# Editing a nanobody against a bacterial response regulatory domain-containing protein

Target sequence: MKLRSILLIDDNEADNFLHKLVIRDAGCTEQVVAVNGGQEALDYLRQAEEGLHSPPDLIFLDINMPGMDGWEFLEEYKKMQVARENQIVAVMLTTSPNPDDQEKAKQIPEISRYVNKPLSQLILEEIIREFFPGRC

Starting nanobody, numbered sequentially along the chain: QVQLQESGGGLVQAGGSLRLSCAASGSTFIFDIMGWYRQAPGKEREFVAAISSLGGTGHRDSVKGRFTISRDNAKNTVYLQMNSLKPEDTAVYYCAAYKLLADDNYVYWGQGTQVTVSS

The two are predicted to dock like this:
Amino acid sequence: MKLRSILLIDDNEADNFLHKLVIRDAGCTEQVVAVNGGQEALDYLRQAEEGLHSPPDLIFLDINMPGMDGWEFLEEYKKMQVARENQIVAVMLTTSPNPDDQEKAKQIPEISRYVNKPLSQLILEEIIREFFPGRC
Amino acid sequence: QVQLQESGGGLVQAGGSLRLSCAASGSTFIFDIMGWYRQAPGKEREFVAAISSLGGTGHRDSVKGRFTISRDNAKNTVYLQMNSLKPEDTAVYYCAAYKLLADDNYVYWGQGTQVTVSS
């Protein structure tokens, strides 16, 4: 059984396109949704709380975004009903090998994995196998 | 040593067509993703199109329907067919190739080919 949807939160258009290609090739989800920033992501998730669409099963979240960055998004996300009532797996993506960011991510219970960009099909399959066994 | 070589650029009138090619040498493997970026004078490099080894494609909205990306895995070559060219498509076009591994991701860049679209 495929995942219902994967949400990509990234202001970088190129990264969103690359990750959509990786995800589509893996064939593990019915839908891939990309949003261009933290506020757009919150708006999308609020719509799921209102019943306008299903919540995502898996989120890939970029750290460095203008306006609301990935850390700021997580502070708002953890307060949302959709985050508390669903078992959404959130994976943080980065181009920065910053040890401080890695340690900070480990302190956030909503984050399941911290991964370097770009996301590979092999890493995606490992995430699906670990957190969604029997799916894909 | 992996090297990417672009070709097919040049000067063309608006409404015309060009076909870019990018051949990879020095590789014993097929790249997971190959694609095209472009950079106009005074602007940041921007994504144009990409294609996976399985044939999945993505195009930037402003070129969708006019540009078509394709690849030949046996030749380790990616192509960009550019139709209905506009002056705003004028840029240096760069080829990119990605090898995506569990622990490491590798990106390789070509040196670029100039595309100039006259009005």
């Amino acid at each position: 059984m495929k995942l219902r949807s994967i949400l990509l939160i990234d202001d970088n258009e190129a990264d969103n396109f690359l990750h959509k290609l990786v995800i589509r090739d893996a064939g593990c989800t019915e839908q891939v949704v990309a949003v261009n920033g933290g506020q757009e992501a919150l708006d999308y998730l609020r719509q799921a709380e209102e019943g306008l669409h299903s919540p995502p099963d898996l989120i890939f979240l970029d750290i460095n975004m203008p306006g609301m960055d990935g850390w700021e998004f997580l502070e708002e996300y953890k307060k949302m009903q959709v985050a508390r009532e669903n078992q959404i797996v959130a994976v943080m993506l980065t181009t920065s090998p910053n040890p401080d960011d890695q340690e900070k991510a480990k302190q956030i219970p909503e984050i399941s994995r911290y991964v370097n960009k770009p996301l590979s099909q092999l890493i995606l399959e490992e995430i699906i196998r670990e957190f969604f066994p029997g799916r894909c | 040593q992996v090297q990417l070589q672009e070709s097919g650029g040049g000067l063309v009138q608006a409404g015309g067509s060009l076909r870019l090619s990018c051949a990879a040498s020095g590789s014993t493997f097929i790249f997971d993703i190959m694609g095209w970026y472009r950079q106009a004078p005074g602007k940041e490099r921007e994504f144009v199109a990409a294609i996976s080894s399985l044939g999945g494609t993505g195009h930037r909205d402003s070129v969708k329907g006019r540009f078509t990306i394709s690849r030949d895995n046996a030749k380790n070559t990616v192509y960009l067919q550019m139709n209905s060219l506009k002056p705003e498509d004028t840029a240096v076009y760069y080829c990119a190739a990605y090898k995506l591994l569990a622990d490491d991701n590798y990106v390789y860049w070509g040196q670029g080919t100039q595309v100039t679209v006259s009005s």

Every structure and outcome here is a computed prediction, and none has been measured in an experiment.

## Ala102→Trp

The binder's Ala102, in CDR3, rests against target Leu122. Does Ala102→Trp raise predicted binding?

It doesn't; it lowers it, and the starting design remains the template. The variant cannot be placed reliably on the target, so its contacts offer no explanation.

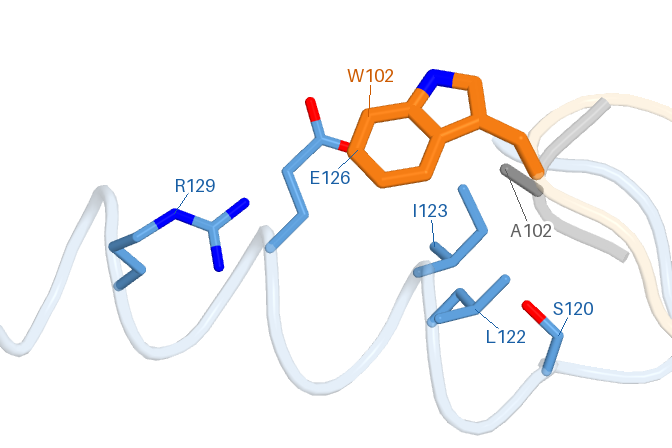
Ala102→Trp, with the old side chain gray, the new one orange, and target residues including Leu122, Ile123 and Glu126 blue. Here and below, any dashes link polar atoms that lie close in one sampled model; the text follows the consensus of the predictions, so the two can differ.

## Gly58→Ala

Gly58, in the binder's CDR2, grazes target Phe17 and Leu21. True or false: Gly58→Ala weakens predicted binding?

False: predicted binding becomes far stronger, and the edit joins the template. Ala58 only brushes target Phe17, so contacts hardly explain the gain. Alanine may steady the backbone, being less flexible than glycine.

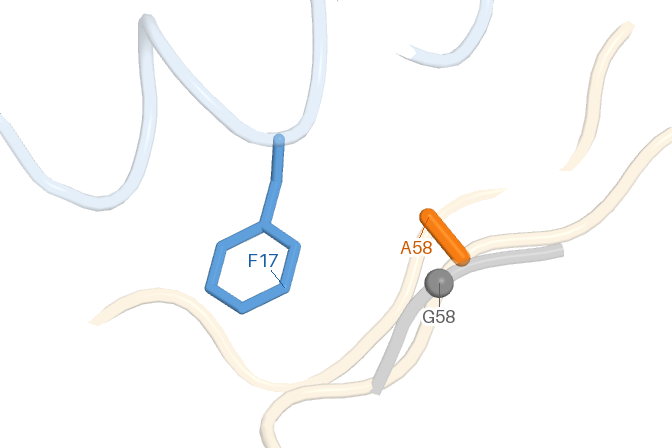
Gly58→Ala beside target Phe17.

## Asn105→Tyr

CDR3's Asn105 hydrogen-bonds to the backbone of target Lys117 and Pro118 and leans on that proline. Does Asn105→Tyr hurt or help?

It hurts predicted binding badly. The binder shifts, bringing Tyr105 against target Leu21, while its Phe47, Tyr98 and Leu100 lose contact with target Ala14, Leu18 and Pro118, respectively. A bulky ring probably cannot reproduce the small amide's bonds to the backbone.

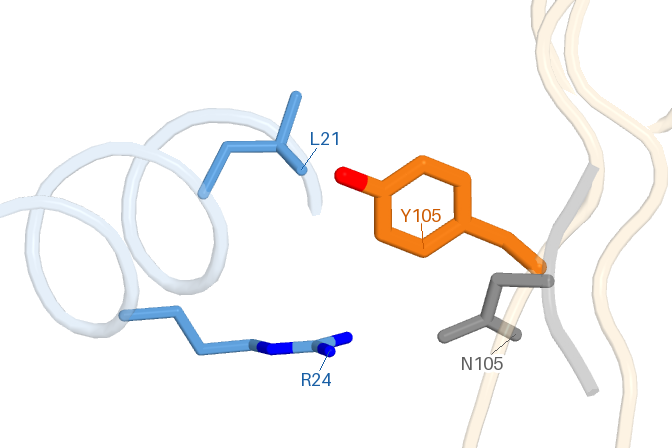
Asn105→Tyr near target Leu21 and Arg24, with the old binder overlaid on the new pose.

## Leu101→Gly

Leu101, in CDR3, makes only glancing contact with target Ser120. Does Leu101→Gly raise computed binding?

It does, and the edit is carried forward. The backbone of Gly101 now hydrogen-bonds to target Ser120. Glycine's flexibility probably lets the loop adopt the shape this bond needs.

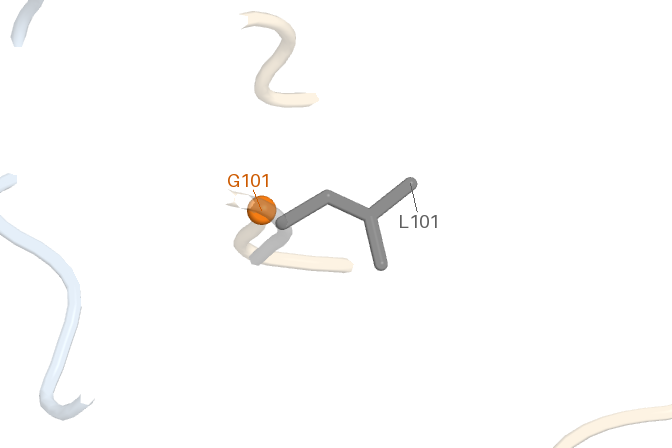
Leu101→Gly, with no target residue near enough to draw.

## Ala50→Ile

CDR2's Ala50 lies just within reach of Leu18 and Leu21 on a target helix. True or false: Ala50→Ile makes a weaker binder?

True: it is predicted to be far weaker. Ile50 presses against both leucines, but the binder's Ile33, Tyr37 and Arg60 lose their respective contacts with target Leu21, Ala14 and Phe17. The added bulk seems to prop the surfaces apart.

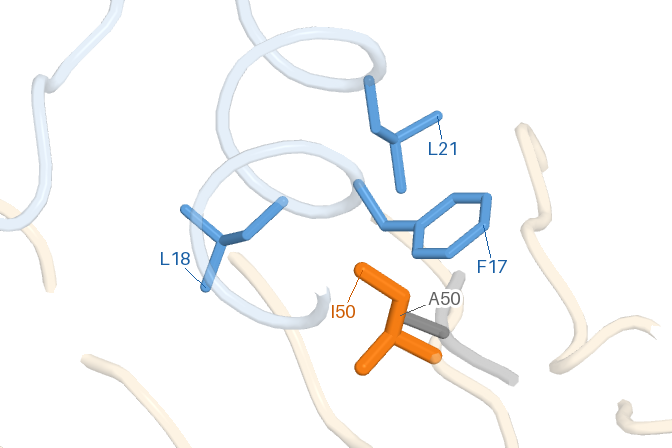
Ala50→Ile facing target Phe17, Leu18 and Leu21.

## Asn105→Phe

The template's Asn105 still bonds to the target backbone at Lys117 and Pro118. Does Asn105→Phe help or hurt?

It hurts modelled binding severely, and no trustworthy pose emerges. Phenylalanine's side chain cannot form those hydrogen bonds, which likely accounts for the loss.

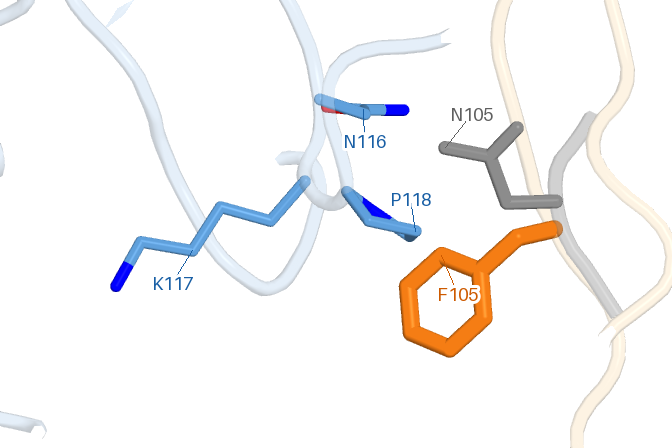
Asn105→Phe with target Asn116, Lys117 and Pro118.

## Ala102→Trp on the current template

The binder's Ala102 now only skims target Leu122 and Ile123. Does Ala102→Trp raise predicted binding here?

It does, and the template takes it on. Trp102 spreads its broad ring across Leu122, Ile123 and Glu126 on a target helix. Neighbouring Gly101 may let the loop accommodate a residue that earlier did harm, although Ala58 has also arrived since then, and their roles cannot be separated. Ala58 also settles against target Phe17.

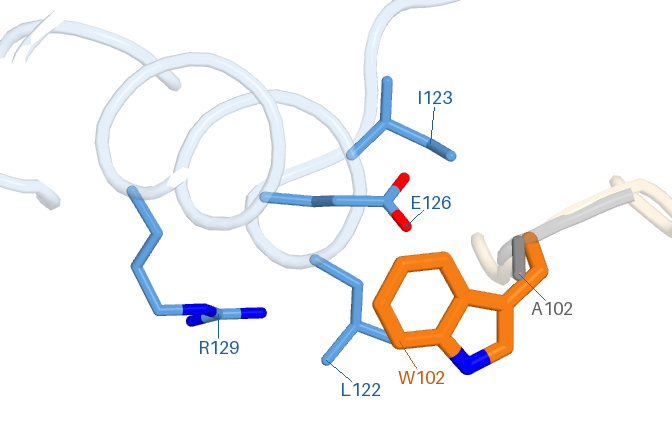
Ala102→Trp alongside target Leu122, Ile123, Glu126 and Arg129.

## Gly101→Ala

The binder's Gly101 bonds through its backbone to target Ser120. True or false: Gly101→Ala weakens binding?

True: computed binding falls steeply. Ala101 keeps no lasting contact with the target. Since leucine also lacks the hydrogen bond, even a small side chain may obstruct the necessary loop shape.

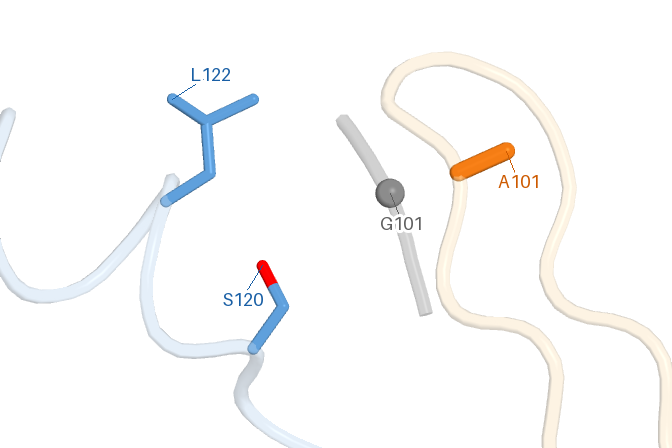
Gly101→Ala near target Ser120 and Leu122.

## Leu100→Thr

CDR3's Leu100 nestles against Pro118 and Ser120 in a target loop. Does Leu100→Thr hurt or help?

It greatly hurts predicted binding and leaves the binder's position uncertain. Threonine is shorter and more polar, so it probably cannot cover the proline as leucine does.

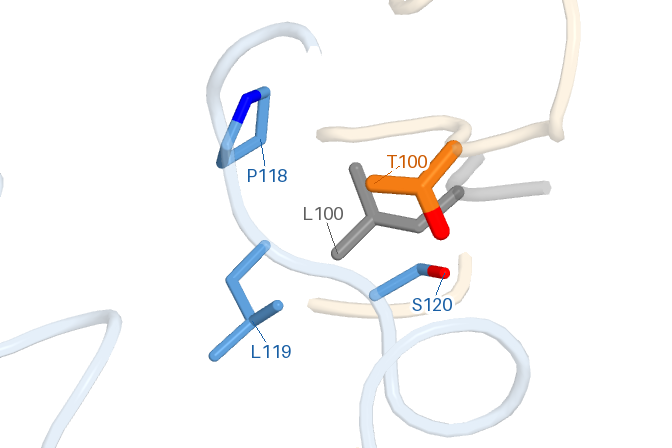
Leu100→Thr with target Pro118, Leu119 and Ser120.

## Ala50→Val

The binder's Ala50 lightly touches target Leu18 and Leu21. Does Ala50→Val raise modelled binding?

It doesn't; it lowers it sharply. Val50 meets target Leu21, but the binder's Ile33 loses that leucine and its Ala58 loses target Phe17. Like isoleucine, valine appears too bulky here.

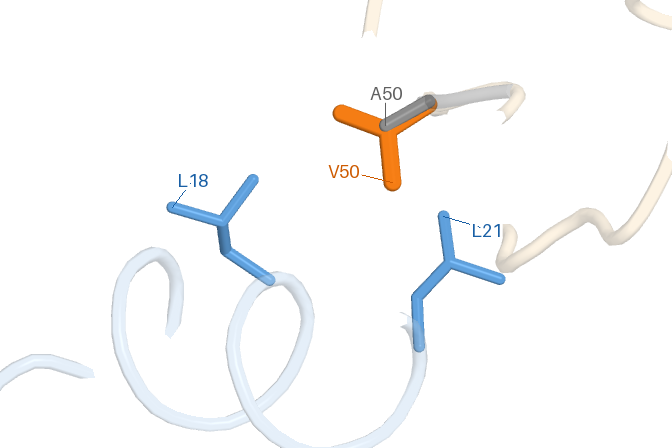
Ala50→Val beside target Leu18 and Leu21.

## Ser52→Leu

CDR2's Ser52 sits against target Leu21 and hydrogen-bonds to target Asp25. True or false: Ser52→Leu makes a weaker binder?

True, by a wide predicted margin. Leu52 touches both residues but lacks the hydrogen bond. Although the binder's Tyr98 gains target Pro118, its Ile33 loses target Leu18 and Leu21, and its Leu54 loses Asp25. A small hydroxyl group probably suits the charged aspartate better than a large, greasy side chain.

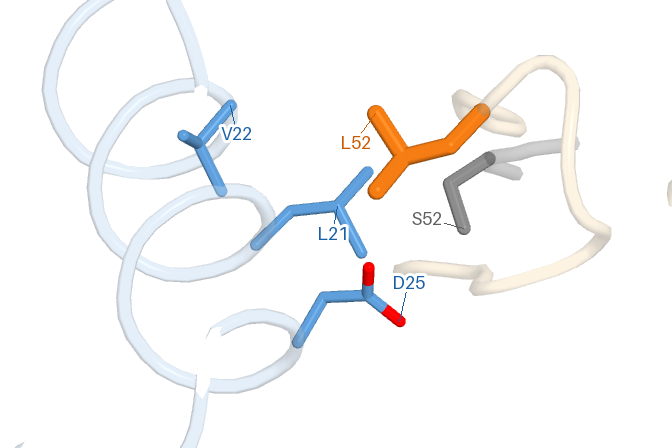
Ser52→Leu facing target Leu21, Val22 and Asp25.

## Leu54→Met

Leu54, also in CDR2, lies against target Asp25. Does Leu54→Met help or hurt?

Neither: predicted binding barely shifts, and the template keeps leucine. Met54 makes the same contact, suggesting that either of these similarly sized nonpolar residues serves.

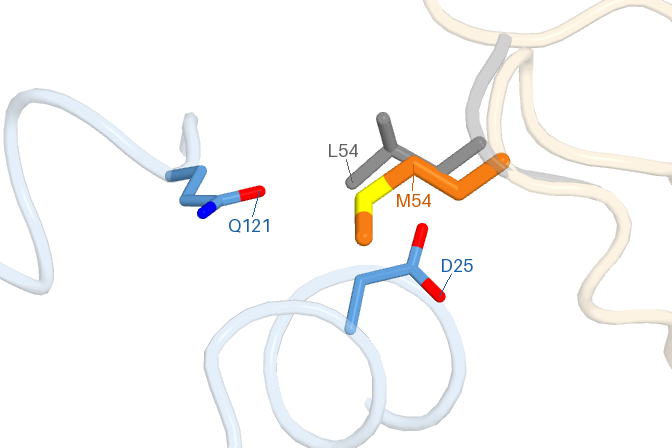
Leu54→Met near target Asp25 and Gln121.

## Ala58→Gly

The binder's Ala58 now rests on target Phe17. Does Ala58→Gly raise computed binding?

It doesn't; it lowers it. Gly58 has no consistent contact with the target. This agrees with the opposite edit earlier: alanine's methyl group probably supplies some packing, a steadier backbone, or both.

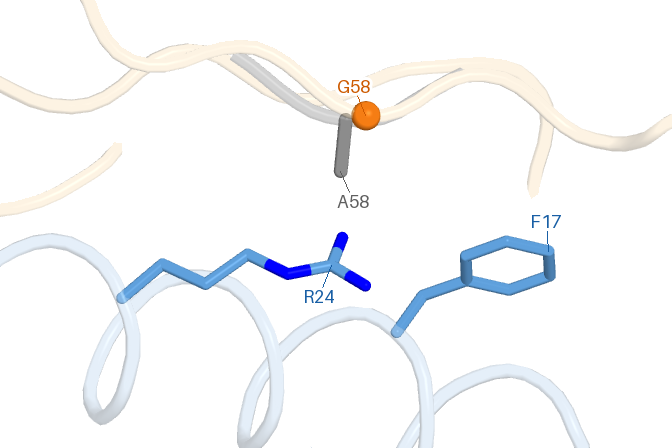
Ala58→Gly with target Phe17 and Arg24.

## Ile33→Pro

Ile33, in CDR1, fits against target Leu18 and Leu21. True or false: Ile33→Pro weakens binding?

True: binding is expected to be much weaker, and the complex has no dependable pose. Proline may distort the backbone while covering less of the two leucines.

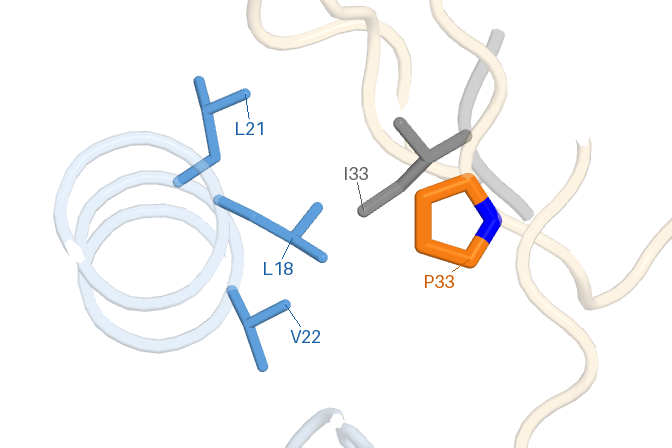
Ile33→Pro beside target Leu18, Leu21 and Val22.

## Ile33→Phe

The template's Ile33 still spans those two target leucines. Does Ile33→Phe hurt or help?

It hurts predicted binding heavily. Phe33 keeps both contacts and adds target Val22, but the binder's Gly101 loses its hydrogen bond to target Ser120. The larger ring may nudge the binder enough to disturb CDR3.

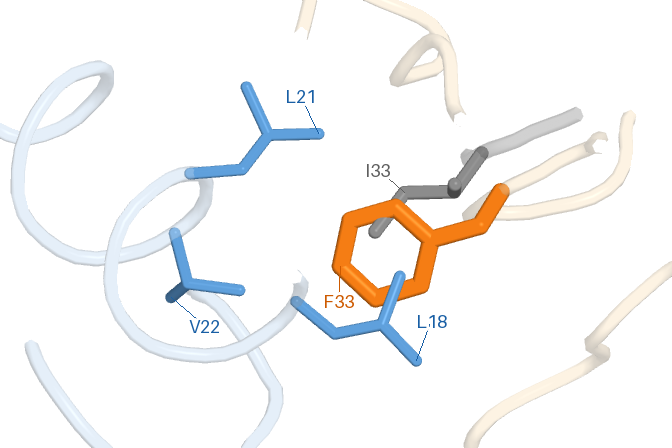
Ile33→Phe facing target Leu18, Leu21 and Val22.

## His59→Tyr

CDR2's His59 scarcely reaches target Phe17. Does His59→Tyr raise modelled binding?

It doesn't; the prediction is essentially flat, and histidine stays. Tyr59 makes equally faint contact, so this side chain probably contributes little to the interface.

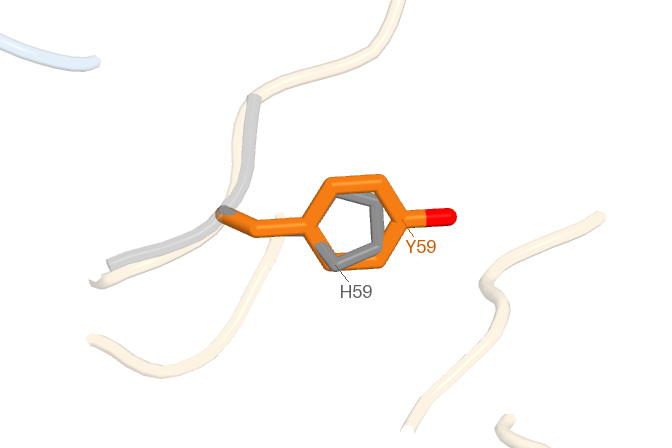
His59→Tyr, with no target residue close enough to show.

## Asn105→Ile

The binder's Asn105 lies against target Pro118 and hydrogen-bonds to its backbone. True or false: Asn105→Ile makes a weaker binder?

True: predicted binding is far weaker, with no reliable placement on the target. Isoleucine is closer to asparagine in size than either aromatic replacement, which points to the missing amide as the likely shared problem.

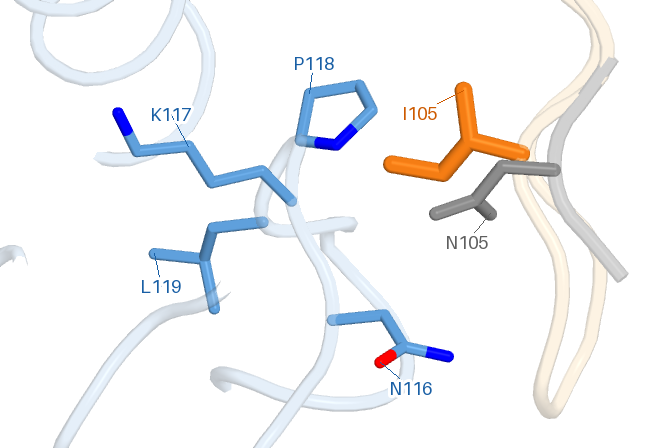
Asn105→Ile near target Asn116, Lys117, Pro118 and Leu119, with the variant overlaid on the earlier design's pose.

## What this target wants from a binder

The best design carries Gly58→Ala, Leu101→Gly and Ala102→Trp, and is predicted to bind far better than the start.

Final sequence: QVQLQESGGGLVQAGGSLRLSCAASGSTFIFDIMGWYRQAPGKEREFVAAISSLGGTAHRDSVKGRFTISRDNAKNTVYLQMNSLKPEDTAVYYCAAYKLGWDDNYVYWGQGTQVTVSS

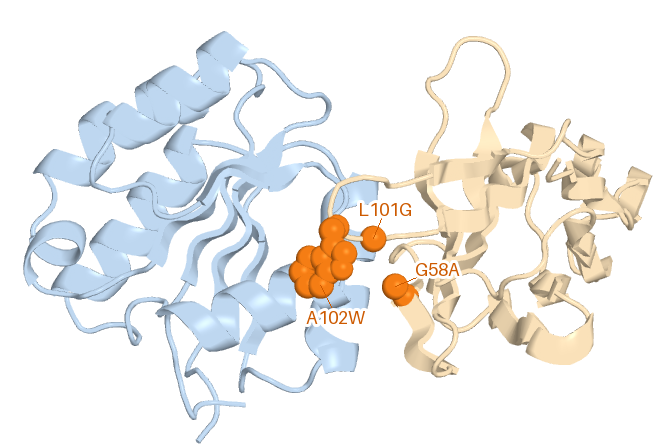
The whole final complex, with the target pale blue, the binder pale orange, and side chains that differ from the start as orange spheres.

Along the target's helical face from Glu13 to Asp25, the predictions favor close nonpolar packing between two polar anchors. The binder's Ile33, Tyr37, Phe47, Ala58 and Tyr98 together cover target Ala14, Phe17, Leu18 and Leu21. At one end, its Arg60 forms a salt bridge with target Glu13. At the other, its Ser52 hydrogen-bonds to target Asp25, beside either leucine or methionine at binder position 54.

From target Pro118 to Glu126, the predictions favor a CDR3 with nonpolar Leu100, flexible Gly101, the amide of Asn105, and the broad ring of Trp102, which helps in the template containing Ala58 and Gly101.

They disfavor branched bulk at binder position 50, leucine at 52, proline or phenylalanine at 33, threonine at 100, a side chain at 101, and aromatic or nonpolar replacements at 105. An extra local contact appears to be a poor trade when it costs a hydrogen bond or loosens packing elsewhere.